# A nanobody against an arginine-centred site on flavin reductase

An arginine projecting from a helix marks this site on the target, a flavin reductase from Actinomycetes. A second arginine sits beside it, and a nearby strand and loop supply leucines and a proline.

Target sequence: MHELDSRQVNEADFRAVMGSVCGPVAVVTAMEGDAARGTTVSAFCSLSLRPPLVMVALDLSSRLLAHIRRSQRCGVNILGSHQVDLARAFATKADEKFAGVAWRSAQGVPRLDGAAGWLACDLDALVPCGDHAIVVGAVTDAHSADAEPLAYVRQSFGVLAPPA

Starting nanobody: QVQLVESGGGLVQPGGSLRLSCAASGFKLKFLDMGWFRQDPGKEREFVAALFQADGSTAYADSVKGRFTISRDNAKNTLYLQMNNPKPEDTAVYYCARSPNFDKSTSKEEYDYWGQGTQVTVSS

This is the structural model for those sequences.
């Protein structure tokens, strides 16, 4: 039966559906020698409590992914609602994303000041899937701040409002 | 600190066998593509074998297919090259190397860190 082609999804329809997913805005960071590296992602979630694991999807061609494979550690910076400019800056392909950014080294990975949440991770698993890899992080440090988290939906930044 | 340290080289008779080891420290081998290369004096390093992280698949240079086997032991964080039925043309300095890219490359330019090498000499 040649009907496997009838199950192809239209790419525009797929993108439209994914636009309806309300996601976090995180900057995943790593060190390349003494240099801080980072990229903005929305494909982030918790994976396990015991042990504490998280996961993020990174493009296979991502320079940050190569840095994580080398260092085998990464940081996850959950951005606050006041950090839209950081989210945009770290979504670019620029070589110098950390110029003028307030950050510090924490457990050997870059931690961005003012983030709503922070995780330091050891690389636990790395699974290529299609054009991305799932990066599983074993959490070694965690901090939650009182900032409102930044949200991302329909290619727009926002905040979660309480139900009326 | 990242290190790759090859060992197990030496003199071997044609038709014999030799196993090279590459002990890694400062990183876990299992998260990278790993390769063996070799170099004759005055020549460029040439590809011998690779083990790819994503699917565990392997690649071999045509000159060594069926004779050499690449493998690793993740618990010991060590890469191996089993050299069966070596020939005089296999005489070289052997290097292990790592690649952080997902391109299944056999090109030396895609490998970002290299060991110091171990000499293999196949007699007569």
């Amino acid at each position: 039966m040649h009907e496997l082609d009838s199950r192809q999804v239209n790419e525009a329809d797929f993108r439209a559906v994914m636009g309806s997913v309300c996601g976090p805005v995180a900057v995943v960071t790593a060190m390349e020698g003494d240099a801080a590296r980072g990229t903005t992602v929305s494909a982030f979630c918790s994976l396990s409590l015991r042990p504490p694991l998280v996961m993020v999807a990174l493009d296979l061609s991502s320079r940050l992914l190569a840095h994580i494979r080398r260092s085998q550690r990464c940081g996850v910076n959950i951005l606050g609602s006041h950090q839209v400019d950081l989210a945009r800056a770290f979504a670019t392909k620029a070589d110098e994303k950390f110029a003028g950014v307030a950050w510090r080294s924490a457990q050997g990975v870059p931690r961005l000041d003012g983030a709503a949440g922070w995780l330091a991770c050891d690389l636990d698993a790395l699974v290529p899937c299609g054009d991305h890899a799932i990066v599983v992080g074993a959490v070694t440090d965690a901090h939650s701040a009182d900032a409102e988290p930044l949200a991302y939906v329909r290619q727009s930044f926002g905040v979660l409002a309480p139900p009326a | 600190q990242v290190q790759l340290v090859e060992s197990g080289g030496g003199l071997v008779q044609p038709g014999g066998s030799l196993r090279l080891s590459c002990a890694a420290s400062g990183f876990k081998l299992k998260f990278l593509d790993m390769g063996w290369f070799r170099q004759d004096p005055g020549k460029e390093r040439e590809f011998v074998a690779a083990l790819f992280q994503a699917d565990g698949s392997t690649a071999y240079a045509d000159s060594v297919k069926g004779r050499f086997t690449i493998s690793r032991d993740n618990a010991k964080n060590t890469l191996y090259l089993q050299m069966n039925n070596p020939k005089p043309e296999d005489t070289a300095v052997y290097y292990c190397a790592r690649s952080p890219n997902f391109d299944k490359s056999t090109s030396k330019e895609e490998y970002d860190y290299w060991g110091q090498g171990t000499q293999v000499t196949v007699s007569s």

All structures and outcomes here are computed predictions, untested by experiment. Numbering is sequential along each chain and follows no antibody scheme.

At the start, target Arg69 forms a salt bridge with binder Asp33 and hydrogen-bonds to the backbone of binder Phe31, Pro100 and Asn101. Target Arg70 pairs with binder Asp112. Each candidate makes swaps in the parent, the best binder so far.

## 1. Gln53Trp/Asp103Ser

With Gln53Trp/Asp103Ser, the binder is expected to bind more tightly. In CDR2, Gln53 hydrogen-bonds to the backbone of target Leu126, whereas Trp53 lies against target Leu60, Arg69, Leu126 and Pro128. Binder Phe102 gives up target Leu65, Arg69 and Leu126. Position 103 makes no lasting contact either way, so the broad indole is the likelier contributor. Both swaps carry forward.

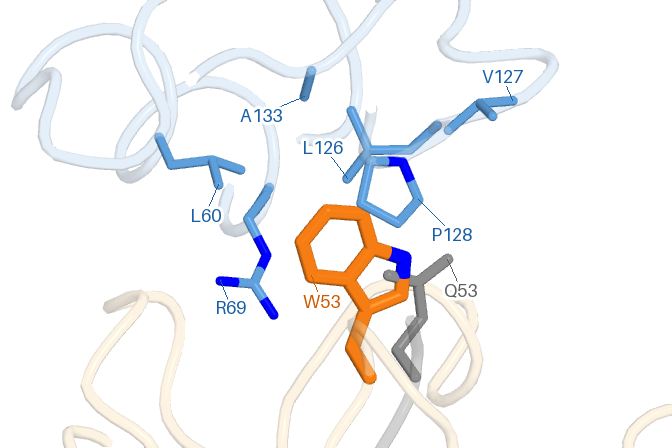
Gln53Trp beside target Leu60, Arg69, Leu126 and Pro128, with the old side chain gray, the new one orange and target residues blue. Dashes in these pictures mark polar contacts in a single prediction; the discussion ignores those that don't recur across predictions.

## 2. Phe102Tyr/Asp112Tyr

Phe102Tyr/Asp112Tyr is predicted to make binding far worse. Either ring at CDR3 position 102 rests on target Leu60, but Tyr112 only grazes target Arg70, where Asp112 makes a salt bridge. Losing that charge pair is the probable cost. The parent stays.

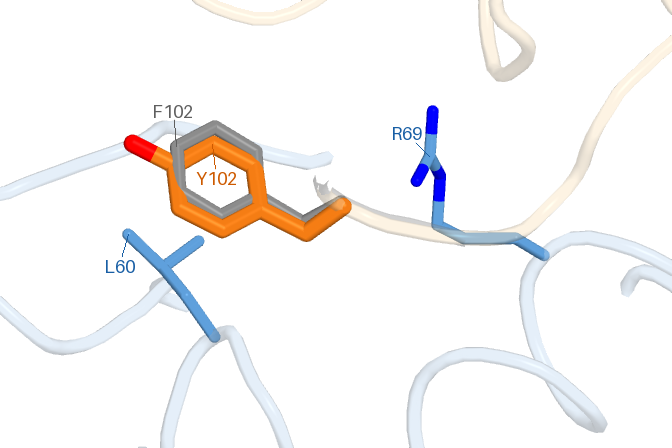
Phe102Tyr beside target Leu60 and Arg69.

## 3. Phe27Lys/Phe31His/Leu32Gln

Placed in the parent, Phe27Lys/Phe31His/Leu32Gln shifts predicted binding very unfavorably. In the parent's CDR1, Phe31 covers target Gln72 and Leu123 through Leu126, Leu32 leans on target Arg69, and Phe27 brushes target Gln72. The candidate cannot be placed reliably, so its contacts are unknown, but polar replacements may undo this hydrophobic patch.

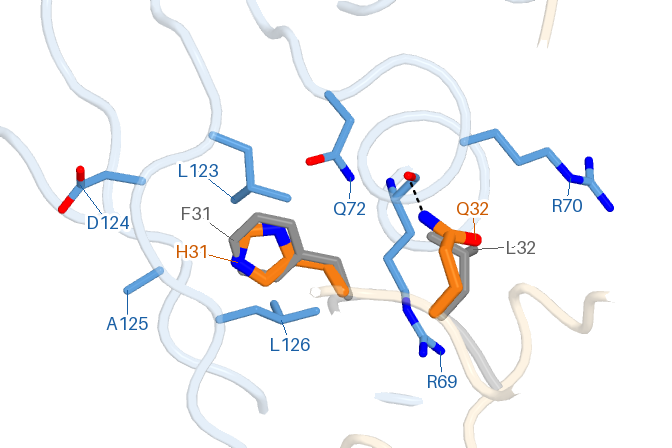
Phe31His/Leu32Gln with target Arg69, Gln72 and Leu123 through Leu126.

## 4. Phe102Tyr/Thr106Val/Tyr113Arg

With Phe102Tyr/Thr106Val/Tyr113Arg, tighter binding is expected. Tyr102 keeps the contact with target Leu60, and CDR3 positions 106 and 113 have no stable partner before or after. Binder Trp53 gains a hydrogen bond to the backbone of target Leu126, though the contacts do not reveal which swap helps. Tolerance of Tyr102 here points to Asp112Tyr as the liability in candidate 2. This candidate becomes the parent.

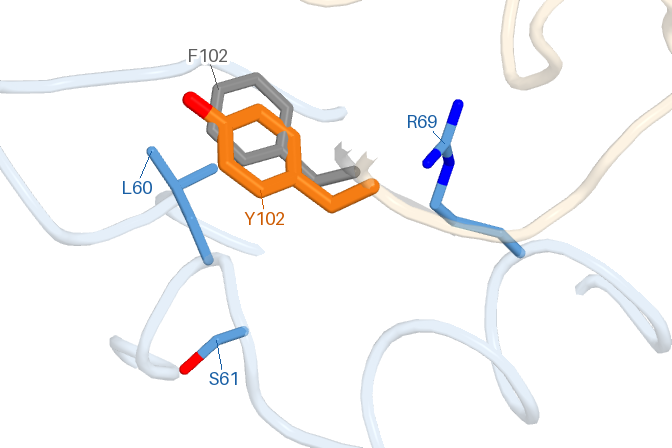
Phe102Tyr beside target Leu60, Ser61 and Arg69.

## 5. Phe31Glu/Ala54Pro/Ser99Phe

Phe31Glu/Ala54Pro/Ser99Phe makes modelled binding far worse, and no dependable arrangement on the target emerges. Binder Ala54 and Ser99 only skim target Pro128 and Arg69, respectively, so Phe31 has the most contact to lose. Glutamate there would bring negative charge toward target Asp124 and its neighbouring leucines, although the other swaps could also distort their loops.

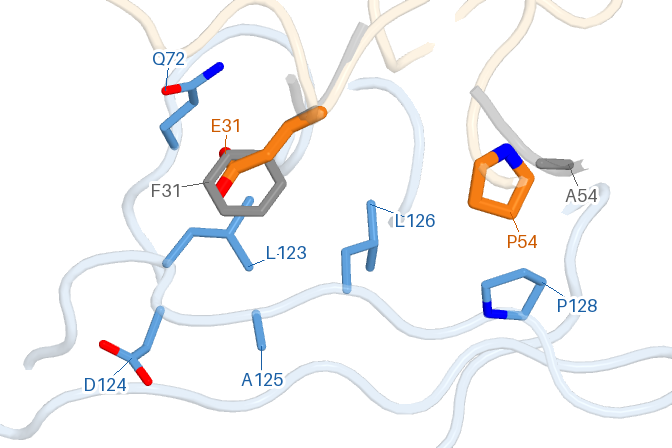
Phe31Glu/Ala54Pro, laid onto the parent's pose, with target Gln72, Leu123 through Leu126, and Pro128.

## 6. Phe31Glu/Pro100Phe

Phe31Glu/Pro100Phe shifts computed binding sharply for the worse, again leaving the binder's position uncertain. In the parent, both residues offer backbone hydrogen bonds to target Arg69, and Pro100 also sits against target Arg70. The recurrence of Phe31Glu casts suspicion on it without isolating it.

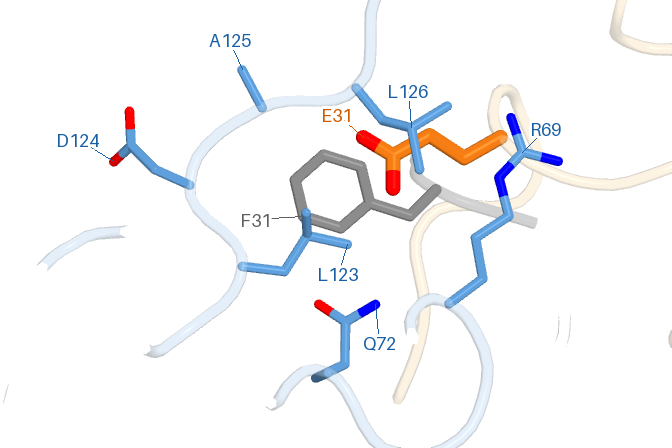
Phe31Glu with target Arg69, Gln72 and Leu123 through Leu126.

## 7. Arg98Thr/Asn101Tyr

With Arg98Thr/Asn101Tyr, the binder is expected to hold the target more tightly. Binder Arg98 puts a positive charge near target Arg70, while Thr98 makes no persistent contact. Tyr101 trades the backbone hydrogen bond to target Arg69 for packing against target Ala66 and a hydrogen bond to Arg70.

Binder Arg113 also gains a hydrogen bond to the backbone of target Arg70, as Trp53 loses its own to target Leu126. Relieved repulsion and the new contacts may both contribute. Both swaps join the parent.

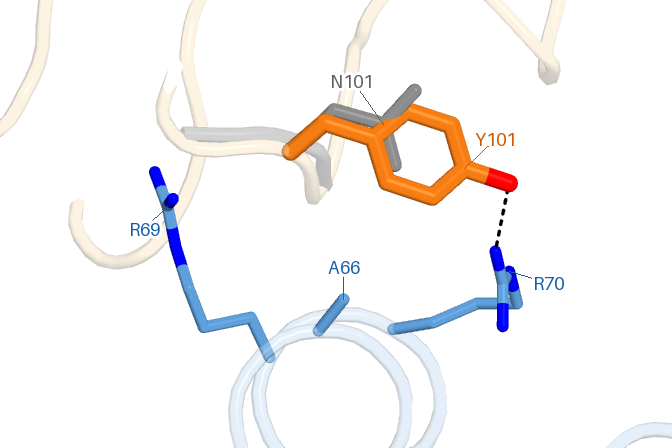
Asn101Tyr beside target Ala66, Arg69 and Arg70.

## 8. Ser99Asp/Tyr102Leu

Ser99Asp/Tyr102Leu is predicted to make the nanobody bind worse. Asp99, like serine, only brushes target Arg69 and forms no salt bridge. Leu102 reaches target Arg69 as well as Leu60, but binder Pro100 loses its packing against target Ala66 and Arg69. CDR3 may therefore sit less snugly on the helix.

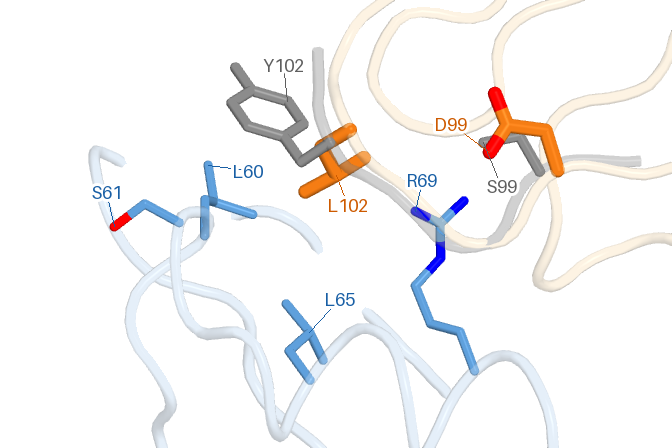
Ser99Asp/Tyr102Leu with target Leu60, Leu65 and Arg69.

## 9. Lys28Ile/Ala54Thr

In the parent, Lys28Ile/Ala54Thr shifts predicted binding unfavorably. Binder position 28 keeps its backbone hydrogen bond to target Gln72, and position 54 stays at the fringe of target Pro128. The contacts do not explain the decline.

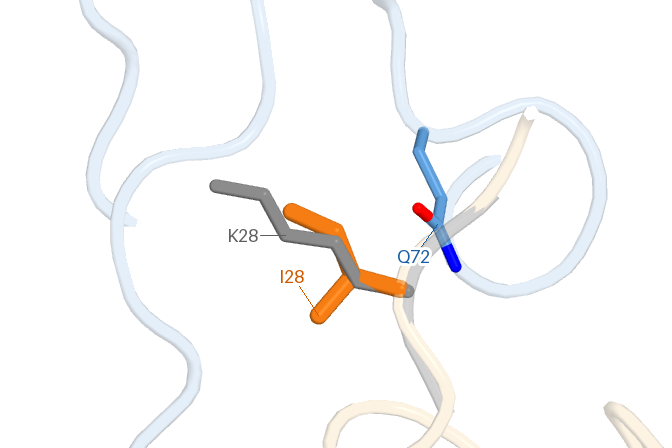
Lys28Ile beside target Gln72.

## 10. Trp53Met/Tyr102Phe/Arg113Tyr

With Trp53Met/Tyr102Phe/Arg113Tyr, the binder is expected to bind less tightly. Met53 retains only target Leu126, while Phe102 spreads over target Leu60, Leu65, Arg69, Leu126 and Pro128. Binder positions 101 and 113 lose their hydrogen bonds to target Arg70, and Pro100 loses packing against both target arginines. Gains elsewhere, including a hydrogen bond from binder Thr98 to Arg70, apparently fail to compensate.

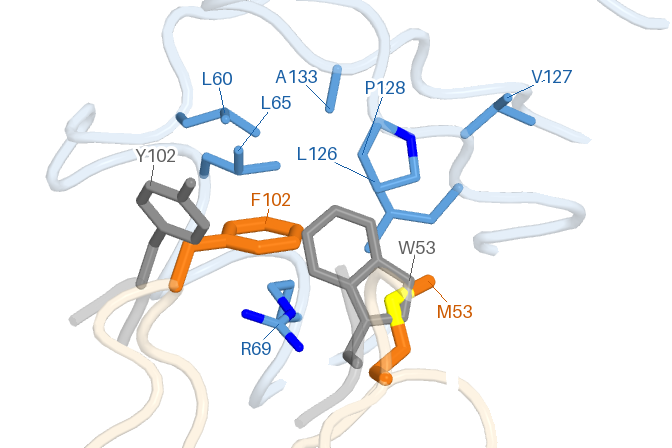
Trp53Met/Tyr102Phe with target Leu60, Leu65, Arg69, Leu126 and Pro128.

## 11. Phe31Val/Tyr101Trp

Phe31Val/Tyr101Trp makes computed binding worse. The smaller Val31 keeps target Arg69, Gln72, Leu123 and Leu126 but no longer reaches Asp124 or Ala125. Trp101 stays on target Ala66 without tyrosine's hydrogen bond to Arg70. Either loss could outweigh the new hydrogen bonds from binder Lys28 and Trp53 to the target strand's backbone.

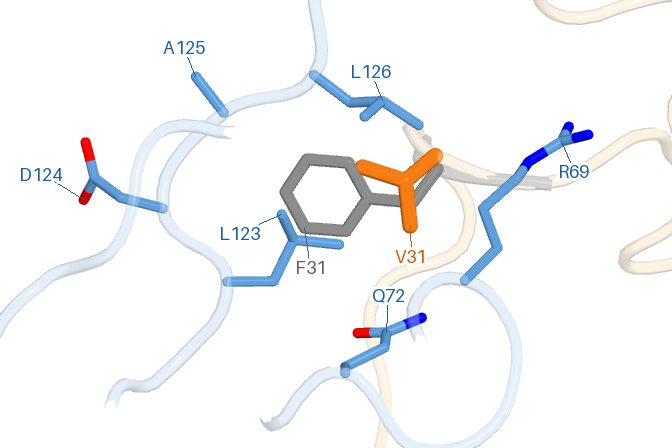
Phe31Val with target Arg69, Gln72 and Leu123 through Leu126.

## 12. Lys28His/Leu32Tyr

Lys28His/Leu32Tyr moves predicted binding strongly in the unfavorable direction and yields no trustworthy placement. Binder Lys28 holds target Gln72 through its backbone, which histidine could also supply. A bulky tyrosine where Leu32 meets target Arg69 is thus a plausible culprit, though unproven.

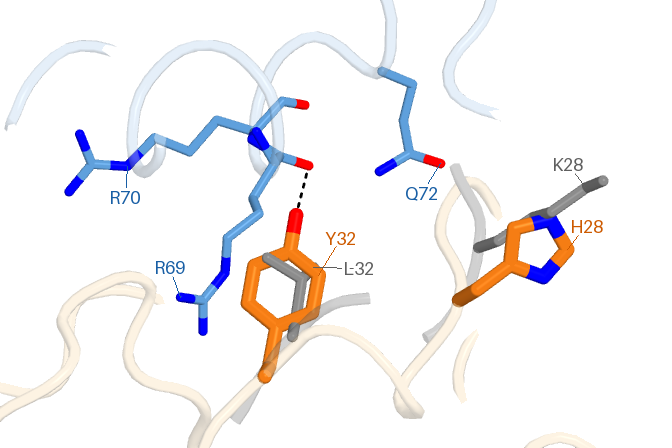
Lys28His/Leu32Tyr with target Arg69, Arg70 and Gln72.

## 13. Lys28Asn/Tyr102Trp

With Lys28Asn/Tyr102Trp, weaker binding is expected. Asn28 preserves the backbone hydrogen bond to target Gln72, and the larger Trp102 still rests only on target Leu60. Binder Ala54 even gains packing against target Pro128, so the contacts leave this result unexplained.

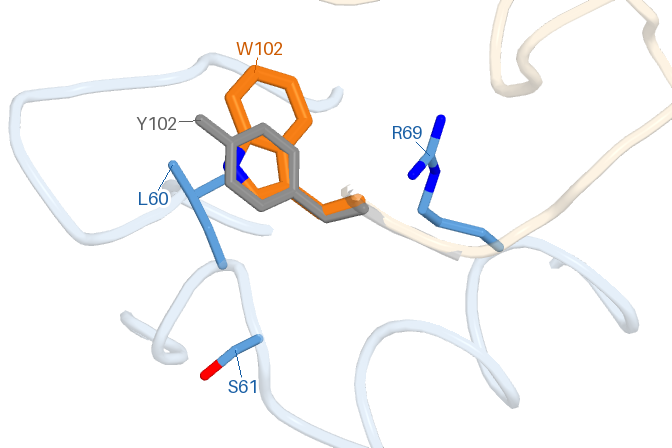
Tyr102Trp beside target Leu60, Ser61 and Arg69.

## 14. Phe27Ile/Leu32Arg

Phe27Ile/Leu32Arg is predicted to make binding much worse, and the complex is too uncertain to interpret. Arg32 would set a positive charge where leucine lies against target Arg69, suggesting repulsion. Binder Phe27 hardly meets target Gln72, but it may help shape CDR1.

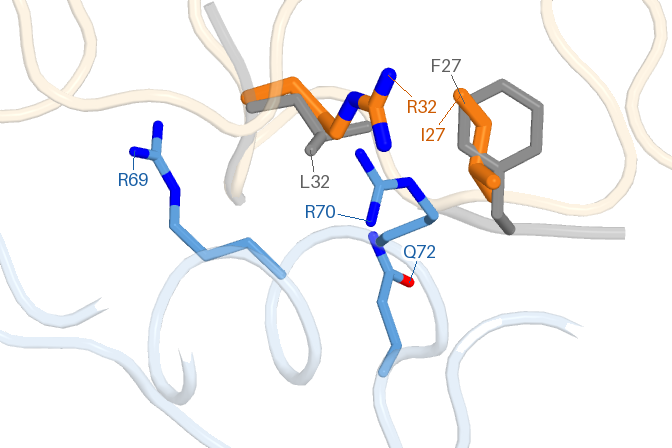
Phe27Ile/Leu32Arg with target Arg69, Arg70 and Gln72.

## 15. Lys28Ser/Trp53Glu/Pro100Trp

Introduced into the parent, Lys28Ser/Trp53Glu/Pro100Trp shifts modelled binding very unfavorably. Glu53 forms a salt bridge with target Arg69 but forfeits the indole's packing. Ser28 and Trp100 keep their predecessors' partners, while binder Tyr101 loses its hydrogen bond to target Arg70. An added charge pair and wider packing by binder Tyr102 seem insufficient to offset these losses.

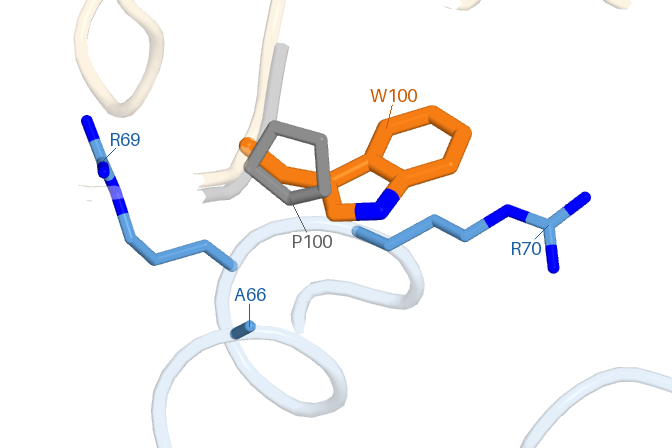
Pro100Trp beside target Ala66, Arg69 and Arg70.

## 16. Trp53Glu/Ala54Met/Pro100Trp

With Trp53Glu/Ala54Met/Pro100Trp, the binder is expected to bind far less tightly. Glu53 now only grazes target Arg69, although Met54 takes up target Leu60 and Pro128. Trp100 keeps the backbone hydrogen bond to Arg69 but not the packing against it. Binder Tyr101 loses target Ala66 and Arg70, and binder Arg113 brings its like charge near Arg70. A disturbed CDR3 may compound the loss of Trp53.

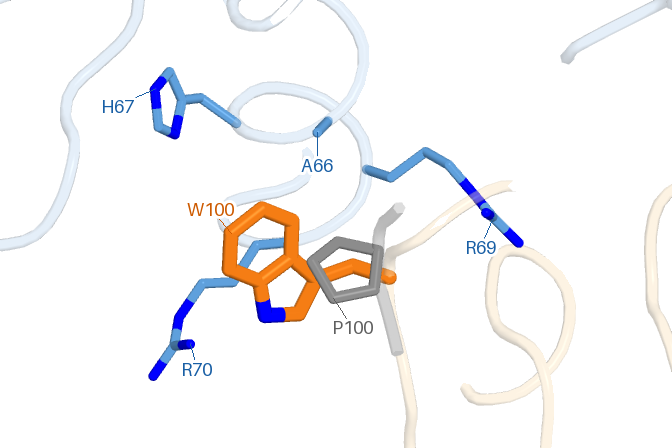
Pro100Trp with target Ala66, His67, Arg69 and Arg70.

## 17. Trp53Val/Pro100Glu/Tyr102Met

Trp53Val/Pro100Glu/Tyr102Met makes predicted binding far worse. Glu100 gains a salt bridge with target Arg70, and Met102 meets target Leu60 and Arg69, but Val53 scarcely reaches Arg69. Binder Tyr101 again loses its hydrogen bond, and binder Arg113 again crowds the charge of target Arg70. The missing indole and the loss of proline's rigidity are both plausible causes.

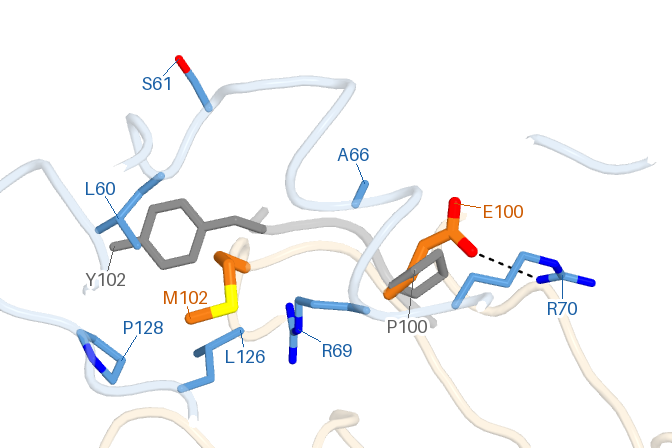
Pro100Glu/Tyr102Met with target Leu60, Ala66, Arg69 and Arg70.

## 18. Leu32Val/Pro100Ser/Arg113Ile

Leu32Val/Pro100Ser/Arg113Ile produces a large unfavorable shift in computed binding. The shorter Val32 only skims target Arg69 and Gln72, while Ser100 keeps proline's contacts. Ile113 still lies against target Arg70 but no longer bonds to its backbone, and binder Tyr101 also loses its hydrogen bond to that arginine. A looser hold on both arginines may explain the decline.

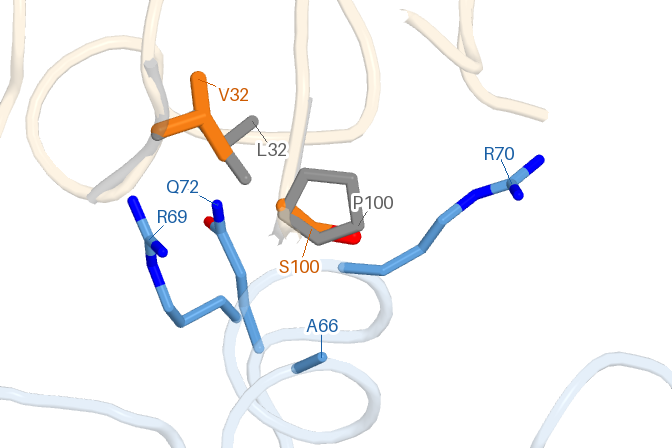
Leu32Val/Pro100Ser with target Ala66, Arg69, Arg70 and Gln72.

## The final design and what the target favors

Candidate 7 is the best overall, with a confidently modelled interface and far better predicted binding than the start. It carries Gln53Trp/Arg98Thr/Asn101Tyr/Phe102Tyr/Asp103Ser/Thr106Val/Tyr113Arg.

Final nanobody: QVQLVESGGGLVQPGGSLRLSCAASGFKLKFLDMGWFRQDPGKEREFVAALFWADGSTAYADSVKGRFTISRDNAKNTLYLQMNNPKPEDTAVYYCATSPYYSKSVSKEEYDRWGQGTQVTVSS

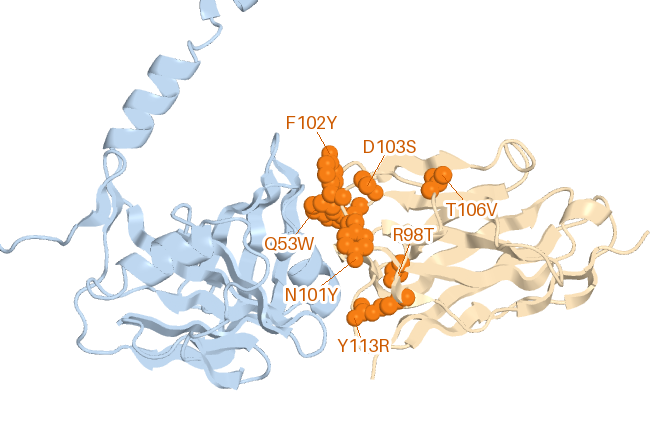
The final complex, with the target pale blue, the binder pale orange and side chains that differ from the start as orange spheres.

Because the swaps come in groups, preferences at single positions are inferences. The predictions favor surrounding target Arg69 with a leucine at binder position 32, an aspartate at 33, a tryptophan at 53 and a proline at 100, supported by backbone hydrogen bonds from positions 31 and 100. Large aromatics suit the neighbouring surface: binder Phe31 covers target Leu123 through Leu126, Trp53 spans target Leu60, Leu126 and Pro128, and Tyr102 adds to the contact with Leu60.

Around target Arg70, the predictions favor an acid at binder position 112, hydrogen bonds from Tyr101 and Arg113, and a neutral residue at 98. The basic Arg113 appears acceptable where it engages the target's backbone.

They disfavor designs with smaller or polar residues at binder positions 31 and 53, with Leu32 or Pro100 replaced, or without the Asp112 salt bridge. New salt bridges to either target arginine do not rescue predicted binding in candidates that give up Trp53 and Pro100.